Student: The target is the bacterial protein MlpB, with this sequence: MTKDGLPKELVCMVNNMYMGKKQFPVEFADKMYYGCCEMCVKTIKNESQVREALDPVTGKKVDKSSAFIALKKGSTNGDVEYFESEQNYKKYLAQTL

The starting minibinder is: RRIFFRVDGRELVLDFSEEMPSYEDYERFAKFFSEAGLSKKEVMKFWAMVVTYADDDEGLRKTKRIILKRLRKLGRRFDMYVEDN

The predicted pose of the binder on its target:
């Protein structure tokens, strides 16, 4: 695991932002997701699209509960990307902005 | 602690002394800032920042700056401040 991998418990998965502070845990189907408030808890439980993201390297769906999470290149406000693997993240880093 | 938001003479007061910010307070926040012209995506992002940093003075200062920058582009006046209990 690289130093750039972010702990999922510090990410709001509804807003897709690294917050740097513990978010509220949400268990769904034996998987752990995280959000900042009661609205996020309900949204994660009720909306499958919120639990999934697209890996920016492969375009394939990735489950946020098991993704490699890193900061989006060029973001100034903590936006994150979700990757199927650390290897895909490393490919992402090699791409030009 | 209580956080006050002002936009063009309208005021919203939210109390973040509870452990988990409520859906009702999100809805009040969303209505208030949607009426100021923010998109749903912008409202949700700013909400996450406010609730996460509610007891973090530096985090709130950065949050205020970001919201102000956006509302100024929409031609709105904005202020945000805290009042400890």
């Amino acid at each position: 695991m690289t130093k750039d991998g972010l702990p999922k418990e510090l990410v709001c998965m509804v807003n897709n932002m690294y917050m740097g502070k513990k978010q509220f845990p949400v268990e769904f189907a034996d998987k752990m997701y995280y959000g900042c408030c009661e609205m996020c808890v309900k949204t994660i439980k009720n909306e499958s699209q919120v639990r999934e993201a697209l890996d920016p390297v492969t375009g394939k769906k990735v489950d946020k509960s098991s993704a490699f999470i890193a900061l989006k290149k060029g973001s100034t406000n903590g936006d994150v990307e979700y990757f199927e693997s650390e290897q895909n993240y490393k490919k992402y880093l090699a791409q030009t902005l | 602690r209580r956080i006050f938001f002002r936009v063009d003479g309208r005021e919203l007061v939210l109390d973040f002394s509870e452990e988990m910010p409520s859906y009702e307070d999100y809805e009040r926040f969303a209505k208030f800032f949607s009426e100021a012209g923010l998109s749903k995506k912008e409202v949700m992002k700013f909400w996450a920042m406010v609730v996460t940093y509610a007891d973090d003075d530096e985090g709130l200062r950065k949050t205020k700056r970001i919201i102000l920058k956006r509302l100024r582009k929409l031609g709105r006046r904005f202020d945000m401040y805290v009042e400890d209990n």

Tutor: All the structures and binding outcomes here are computed by a model, not measured.

Student: The first variant is E19A. The binder's Glu19 sits in a loop and only grazes the target's Phe24. What happens without its charge?

Tutor: Predicted binding is about the same, so the starting design remains the current lead. Ala19 grazes Phe24 too, and the binder's Tyr23 loses contact with the target's Lys42. The glutamate seems to contribute little.

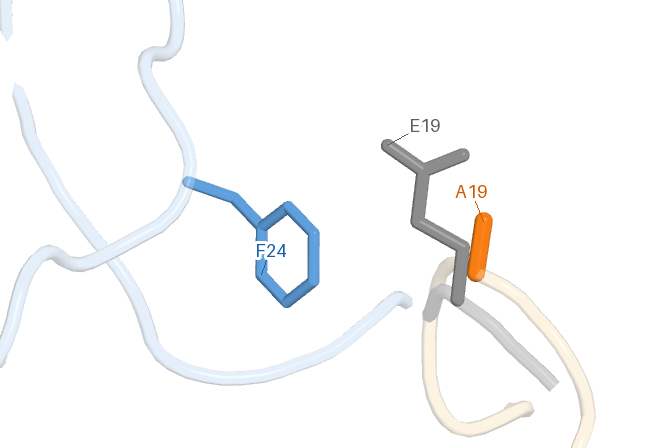
E19A beside the target's Phe24, with the old side chain in gray, the new one in orange and target residues in blue. These views use one predicted model apiece and draw its polar contacts as dashes; the discussion ignores those that don't recur across predictions.

Student: What about S22A? Ser22, in the same binder loop, lightly touches the target's Glu38.

Tutor: It scores level with the current lead and is not kept. Alanine makes the same faint contact, so the hydroxyl appears dispensable. Elsewhere, the binder's Glu24 comes near the like-charged Glu38, and Tyr23 again leaves the target's Lys42, at no evident net cost.

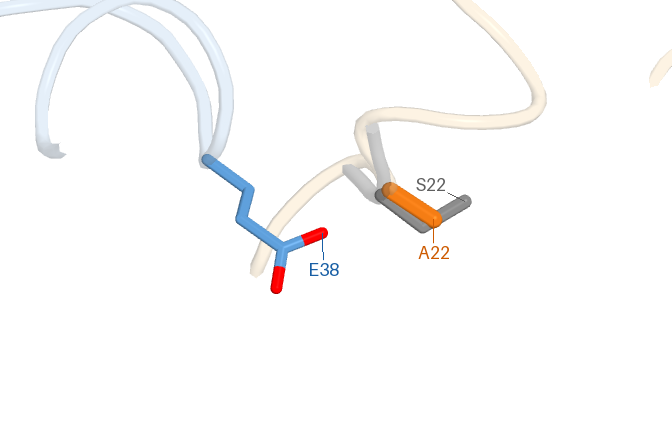
S22A with the target's Glu38.

Student: In the binder's second helix, Ala48 rests against the target's Asn15, Met19 and Cys36. How does A48L fare?

Tutor: It is a far poorer predicted binder. The model cannot place this variant on the target with confidence, so there are no reliable contacts to read. Alanine probably lets the helix lie close to the surface, with too little room for leucine.

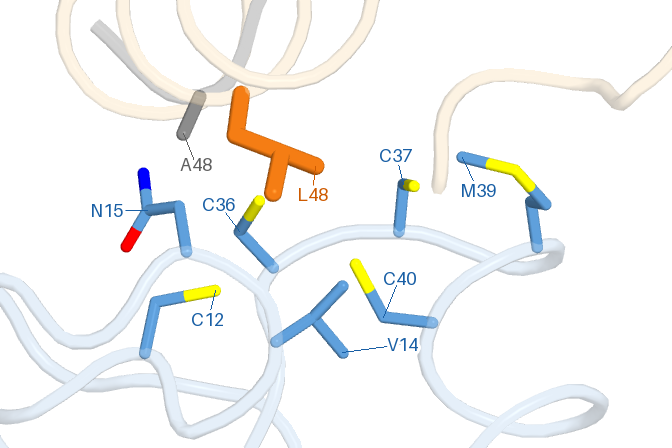
A48L with nearby target residues, including Asn15, Cys36 and Cys37.

Student: Next door on the binder, Met49 lies against the target's Met17. What does M49W do?

Tutor: It brings a predicted gain and becomes the current lead. Trp49 packs against the target's Met19, while the binder's Tyr53 stops packing there and Tyr23 loses the target's Lys42. Methionine's flexible, sulfur-containing side chain pairs well with aromatic rings, so the broad indole may cover this patch more effectively.

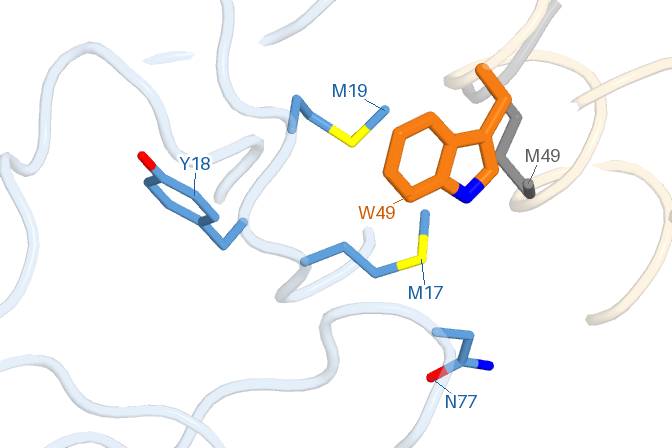
M49W with the target's Met17, Tyr18, Met19 and Asn77.

Student: In that lead, Thr52 on the second helix touches the target's Met19 and Lys21 and hydrogen-bonds to its Gln23. And T52S?

Tutor: The prediction hardly moves, and threonine stays. Serine keeps the hydrogen bond and the Met19 contact but not the Lys21 contact. The binder's Tyr53 regains Met19, while Ala48 loses the target's Cys36 and Asp55 loses its salt bridge to Lys21. Threonine's methyl group looks optional, though this says nothing about removing the hydroxyl.

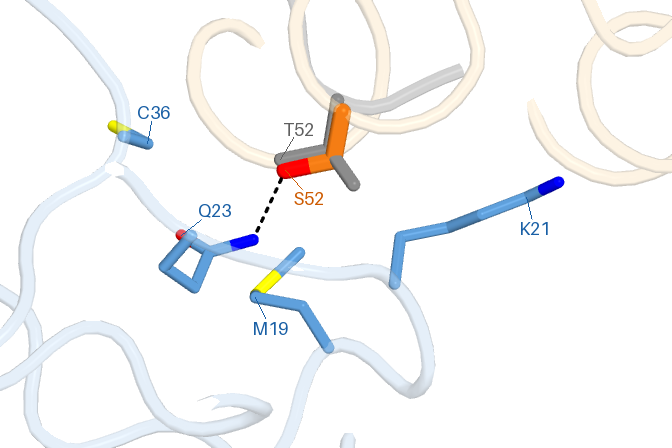
T52S with the target's Met19, Lys21, Gln23 and Cys36.

Student: The binder's Leu38 is in a loop and has no consistent contact with the target. Does L38V matter?

Tutor: It scores below the current lead. Valine makes no consistent contact either, and the binder's Ala48 loses the target's Cys36. The contacts offer no clear explanation; the shorter side chain may disturb the binder's own packing.

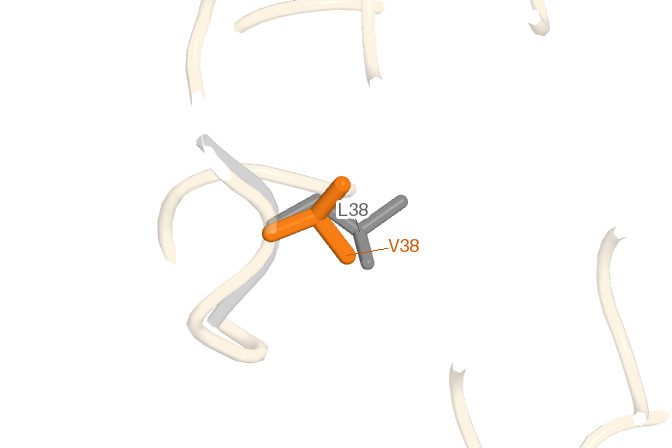
L38V, with no target residue near enough to be drawn.

Student: The binder's loop residue Pro21 nestles against the target's Phe24 and Cys37, and its backbone hydrogen-bonds to the backbone of Glu38. What comes of P21R?

Tutor: A predicted loss. Arg21 retains the backbone bond but gives up the packing, and the binder's Trp47 also loses the target's Cys37. A long, charged side chain seems a poor substitute for a compact ring on this nonpolar patch.

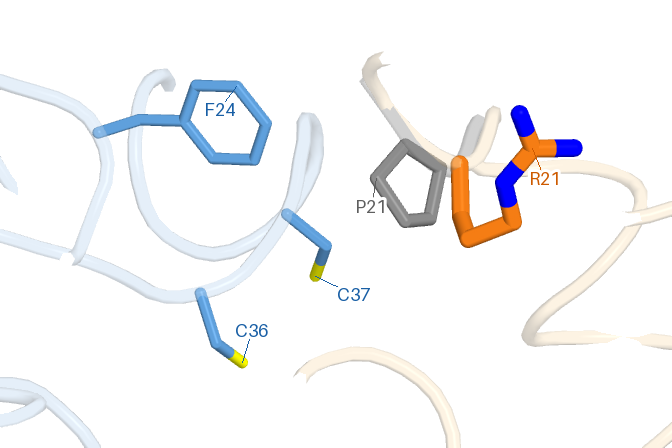
P21R with the target's Phe24, Cys36 and Cys37.

Student: And P21V, which puts a small nonpolar side chain in place of that same proline?

Tutor: That variant scores far below the current lead. Val21 only brushes the target's Cys37 and Glu38, and both the Phe24 contact and the backbone bond disappear. Being nonpolar is apparently not enough. Proline also restricts the backbone, which may hold the loop in a shape that fits.

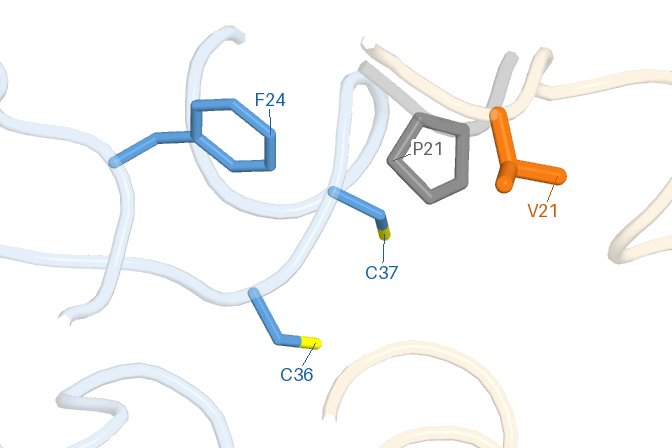
P21V with the target's Phe24, Cys36 and Cys37.

Student: Lys45, on the binder's second helix, lies against the target's Met17 and forms a salt bridge with its Asp79. How does K45R compare?

Tutor: It is a better predicted binder and takes over as the current lead, with Trp49 carried along. Arg45 keeps both interactions and also reaches the target's Asn77, although the binder's Ala48 loses Cys36. Arginine's flat guanidinium group spreads its charge and offers more hydrogen-bond donors, which plausibly suits neighboring aspartate and asparagine side chains.

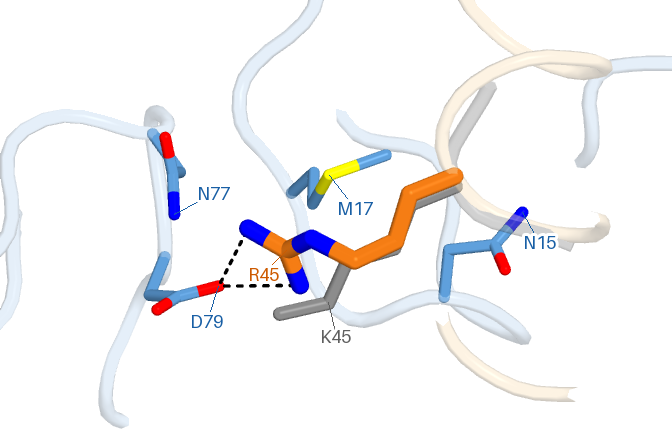
K45R with the target's Asn15, Met17, Asn77 and Asp79.

Student: Just before it, the binder's Met44 now makes only glancing contact with the target's Val14, Asn15 and Met39. What is the result of M44F?

Tutor: The result is a predicted loss, so methionine stays. Phe44 packs against those residues and the target's Cys40 as well, so the contacts alone don't account for it. Perhaps a rigid ring fits only by shifting the helix, whereas methionine can bend to the space.

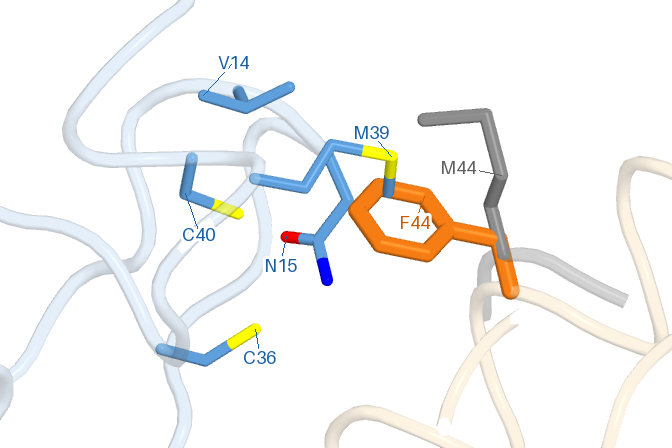
M44F with the target's Val14, Asn15, Cys36, Met39 and Cys40.

Student: Trp47, in the same binder helix, leans on the target's Cys37. What about W47Y?

Tutor: This one scores above the current lead and succeeds it, keeping Arg45 and Trp49. Tyr47 still covers Cys37, while the binder's Met44 now packs against the target's Met39 and Ala48 recovers Cys36. The smaller aromatic ring may let the helix settle more snugly.

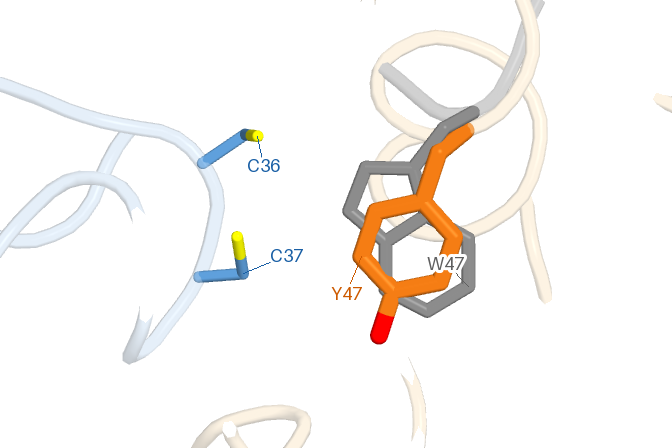
W47Y with the target's Cys36 and Cys37.

Student: In this lead, the binder's Pro21 still has its packing against the target's Phe24 and Cys37 and its backbone bond to Glu38. What does P21L give?

Tutor: A large predicted loss. Leu21 manages only a faint touch on Glu38, and the binder's Met44 comes away from the target's Met39. Arginine, valine and leucine all forfeit the packing, which suggests that this site depends on proline's particular shape and stiffness.

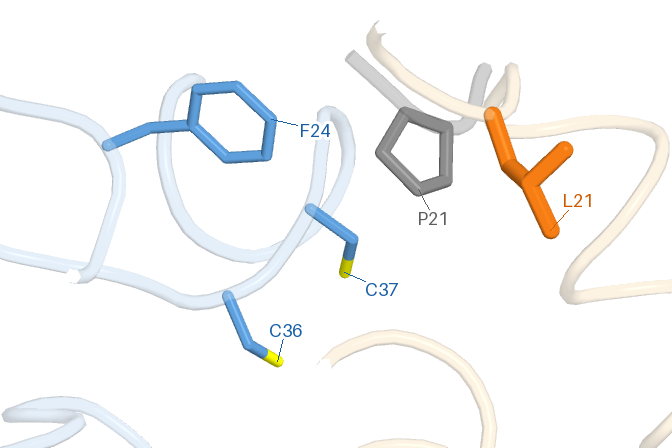
P21L with the target's Phe24, Cys36 and Cys37.

Student: Back on the second helix, the binder's Ala48 currently sits against the target's Cys36. How does A48P do?

Tutor: It is a poorer predicted binder. Pro48 touches the target's Cys12, Asn15 and Cys36, and the binder's Arg45 gains a backbone hydrogen bond to Asn15, but Pro21 loses the target's Phe24. Like leucine, proline is bulkier than alanine and may crowd this spot. It also lacks the amide hydrogen that a regular helix needs.

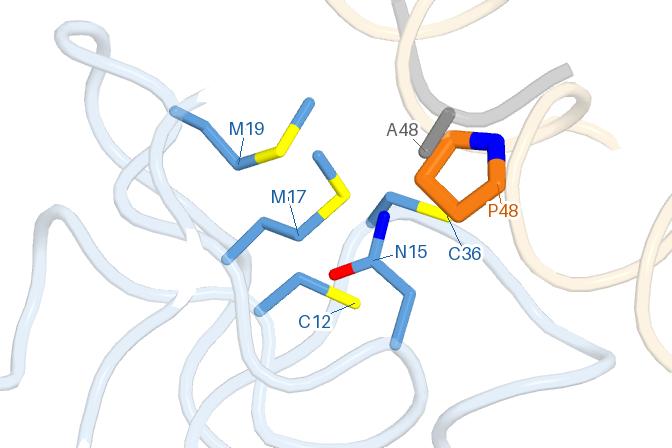
A48P with the target's Cys12, Asn15, Met17, Met19 and Cys36.

Student: In the loop after that helix, the binder's Asp55 forms a salt bridge with the target's Lys21. What happens with D55E?

Tutor: There is no appreciable predicted change, and aspartate is retained. Glu55 has no lasting contact with the target despite carrying the same charge. That bridge therefore seems expendable, perhaps because the binder's Asp56 also pairs with Lys21.

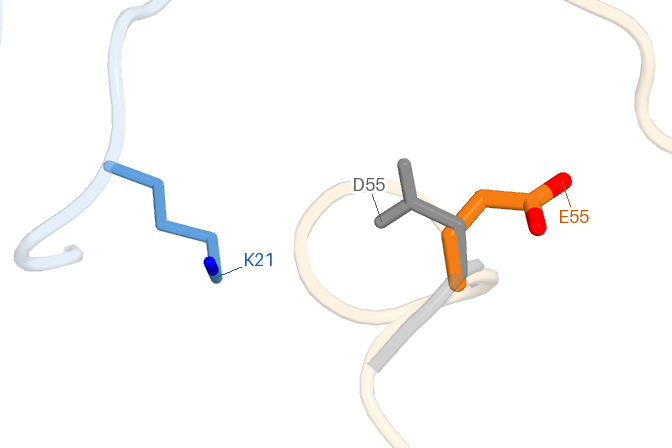
D55E with the target's Lys21.

Student: Asp56 itself both lies against the target's Lys21 and forms a salt bridge with it. And D56W?

Tutor: The variant falls below the current lead. Trp56 still touches Lys21 but cannot pair with its charge, and the binder's Asp55 loses its bridge too. A new contact between the binder's Trp49 and the target's Asn77 does not make up the difference. The lysine likely needs at least one acidic partner.

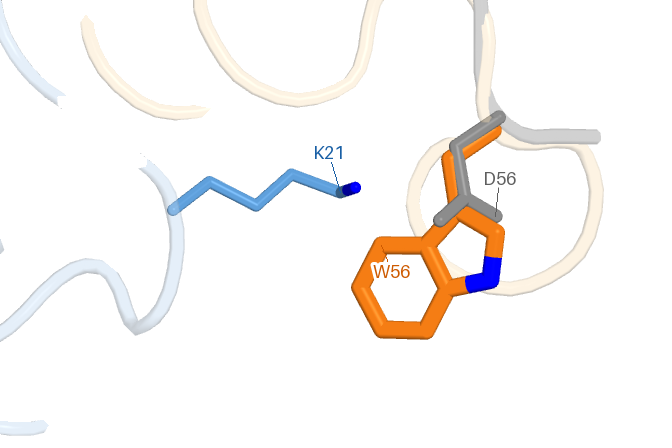
D56W with the target's Lys21.

Student: Returning to the binder's Glu19, at the fringe of the target's Phe24, what does E19Q do?

Tutor: It is neither a predicted gain nor a loss, and it is not adopted. Gln19 skims Phe24 just as glutamate does. Together with the alanine result, this suggests that neither charge nor length matters much here.

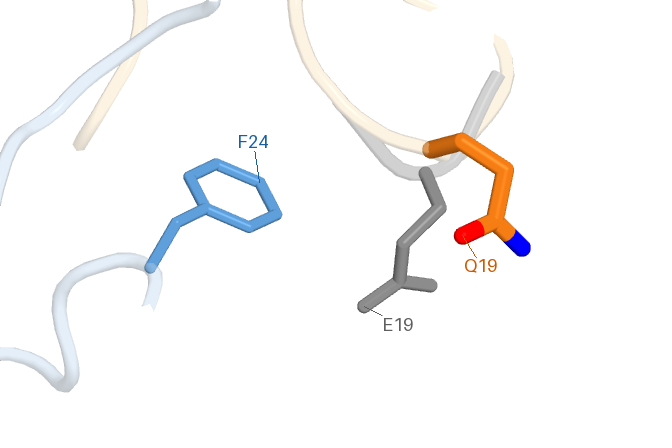
E19Q with the target's Phe24.

Student: Its loop neighbor Met20 lies across the target's Phe24, Cys37, Glu38 and Val41. How does M20I fare?

Tutor: The two score about alike, so methionine remains. Ile20 no longer reaches Val41 but keeps the rest. A shorter, branched nonpolar side chain apparently covers enough of the patch.

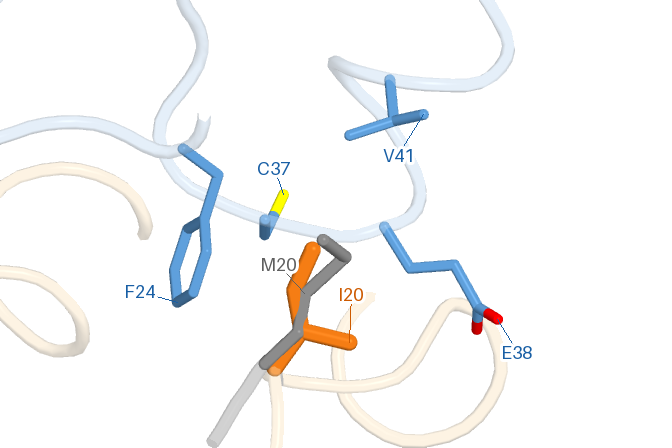
M20I with the target's Phe24, Cys37, Glu38 and Val41.

Student: On the binder's first helix, Tyr26 rests on the target's Met39. What about Y26F?

Tutor: Predicted binding is essentially unchanged, and tyrosine stays. Phe26 meets Met39 as well, so the ring probably supplies the contact and the hydroxyl adds little.

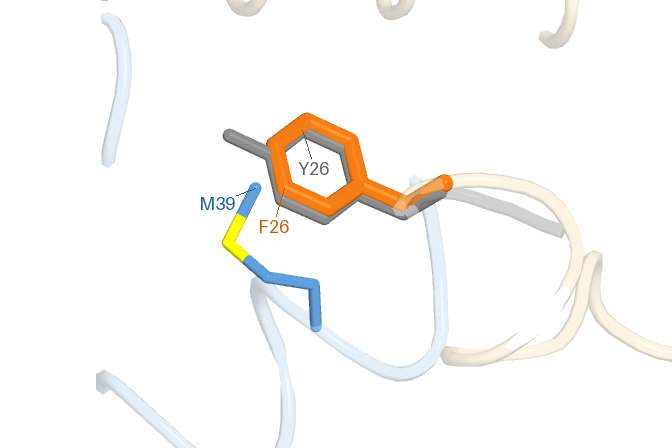
Y26F with the target's Met39.

Student: Which design comes out best overall?

Tutor: The one carrying M49W, K45R and W47Y, a far better predicted binder than the start, with a confidently modelled interface. Its sequence is: RRIFFRVDGRELVLDFSEEMPSYEDYERFAKFFSEAGLSKKEVMRFYAWVVTYADDDEGLRKTKRIILKRLRKLGRRFDMYVEDN

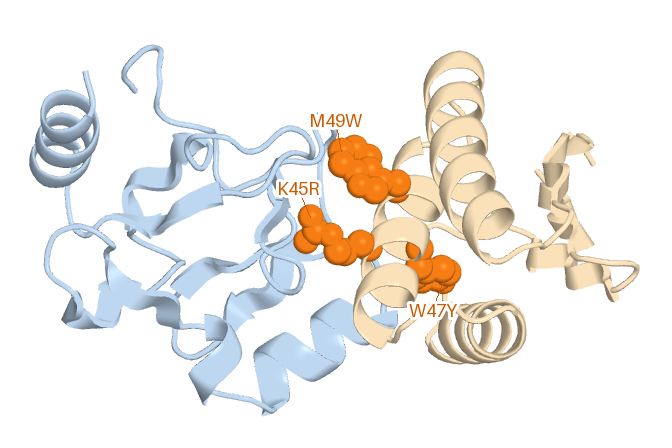
The final complex, with the target in pale blue, the binder in pale orange and the side chains that differ from the start as orange spheres.

Student: So what does this target want from a binder?

Tutor: The predictions favor a close nonpolar fit around the target's Phe24, Cys36, Cys37 and Met39. On the binder, that means proline at 21, with its backbone bonded to the target's Glu38, and methionine or isoleucine at 20. It also means an aromatic ring at 26, tyrosine over tryptophan at 47, and alanine at 48. The binder's Tyr23, Val51 and Tyr53 make contacts too, but no variant tests them.

Further along, they favor tryptophan at binder position 49, which in the final model covers the target's Met17 and Met19, and arginine at 45, which hydrogen-bonds to its Asn77 and pairs with its Asp79. Aspartate at 56 suits the target's Lys21, and either threonine or serine at 52 can bond to its Gln23. Binder positions 19, 22 and 55 tolerate the replacements tried.

The predictions argue against replacing the binder's Pro21, crowding position 48, putting phenylalanine at 44, trading the charge at 56 for bulk, or shortening Leu38 to valine. At this site, a side chain that touches more of the target does not necessarily give a better predicted binder.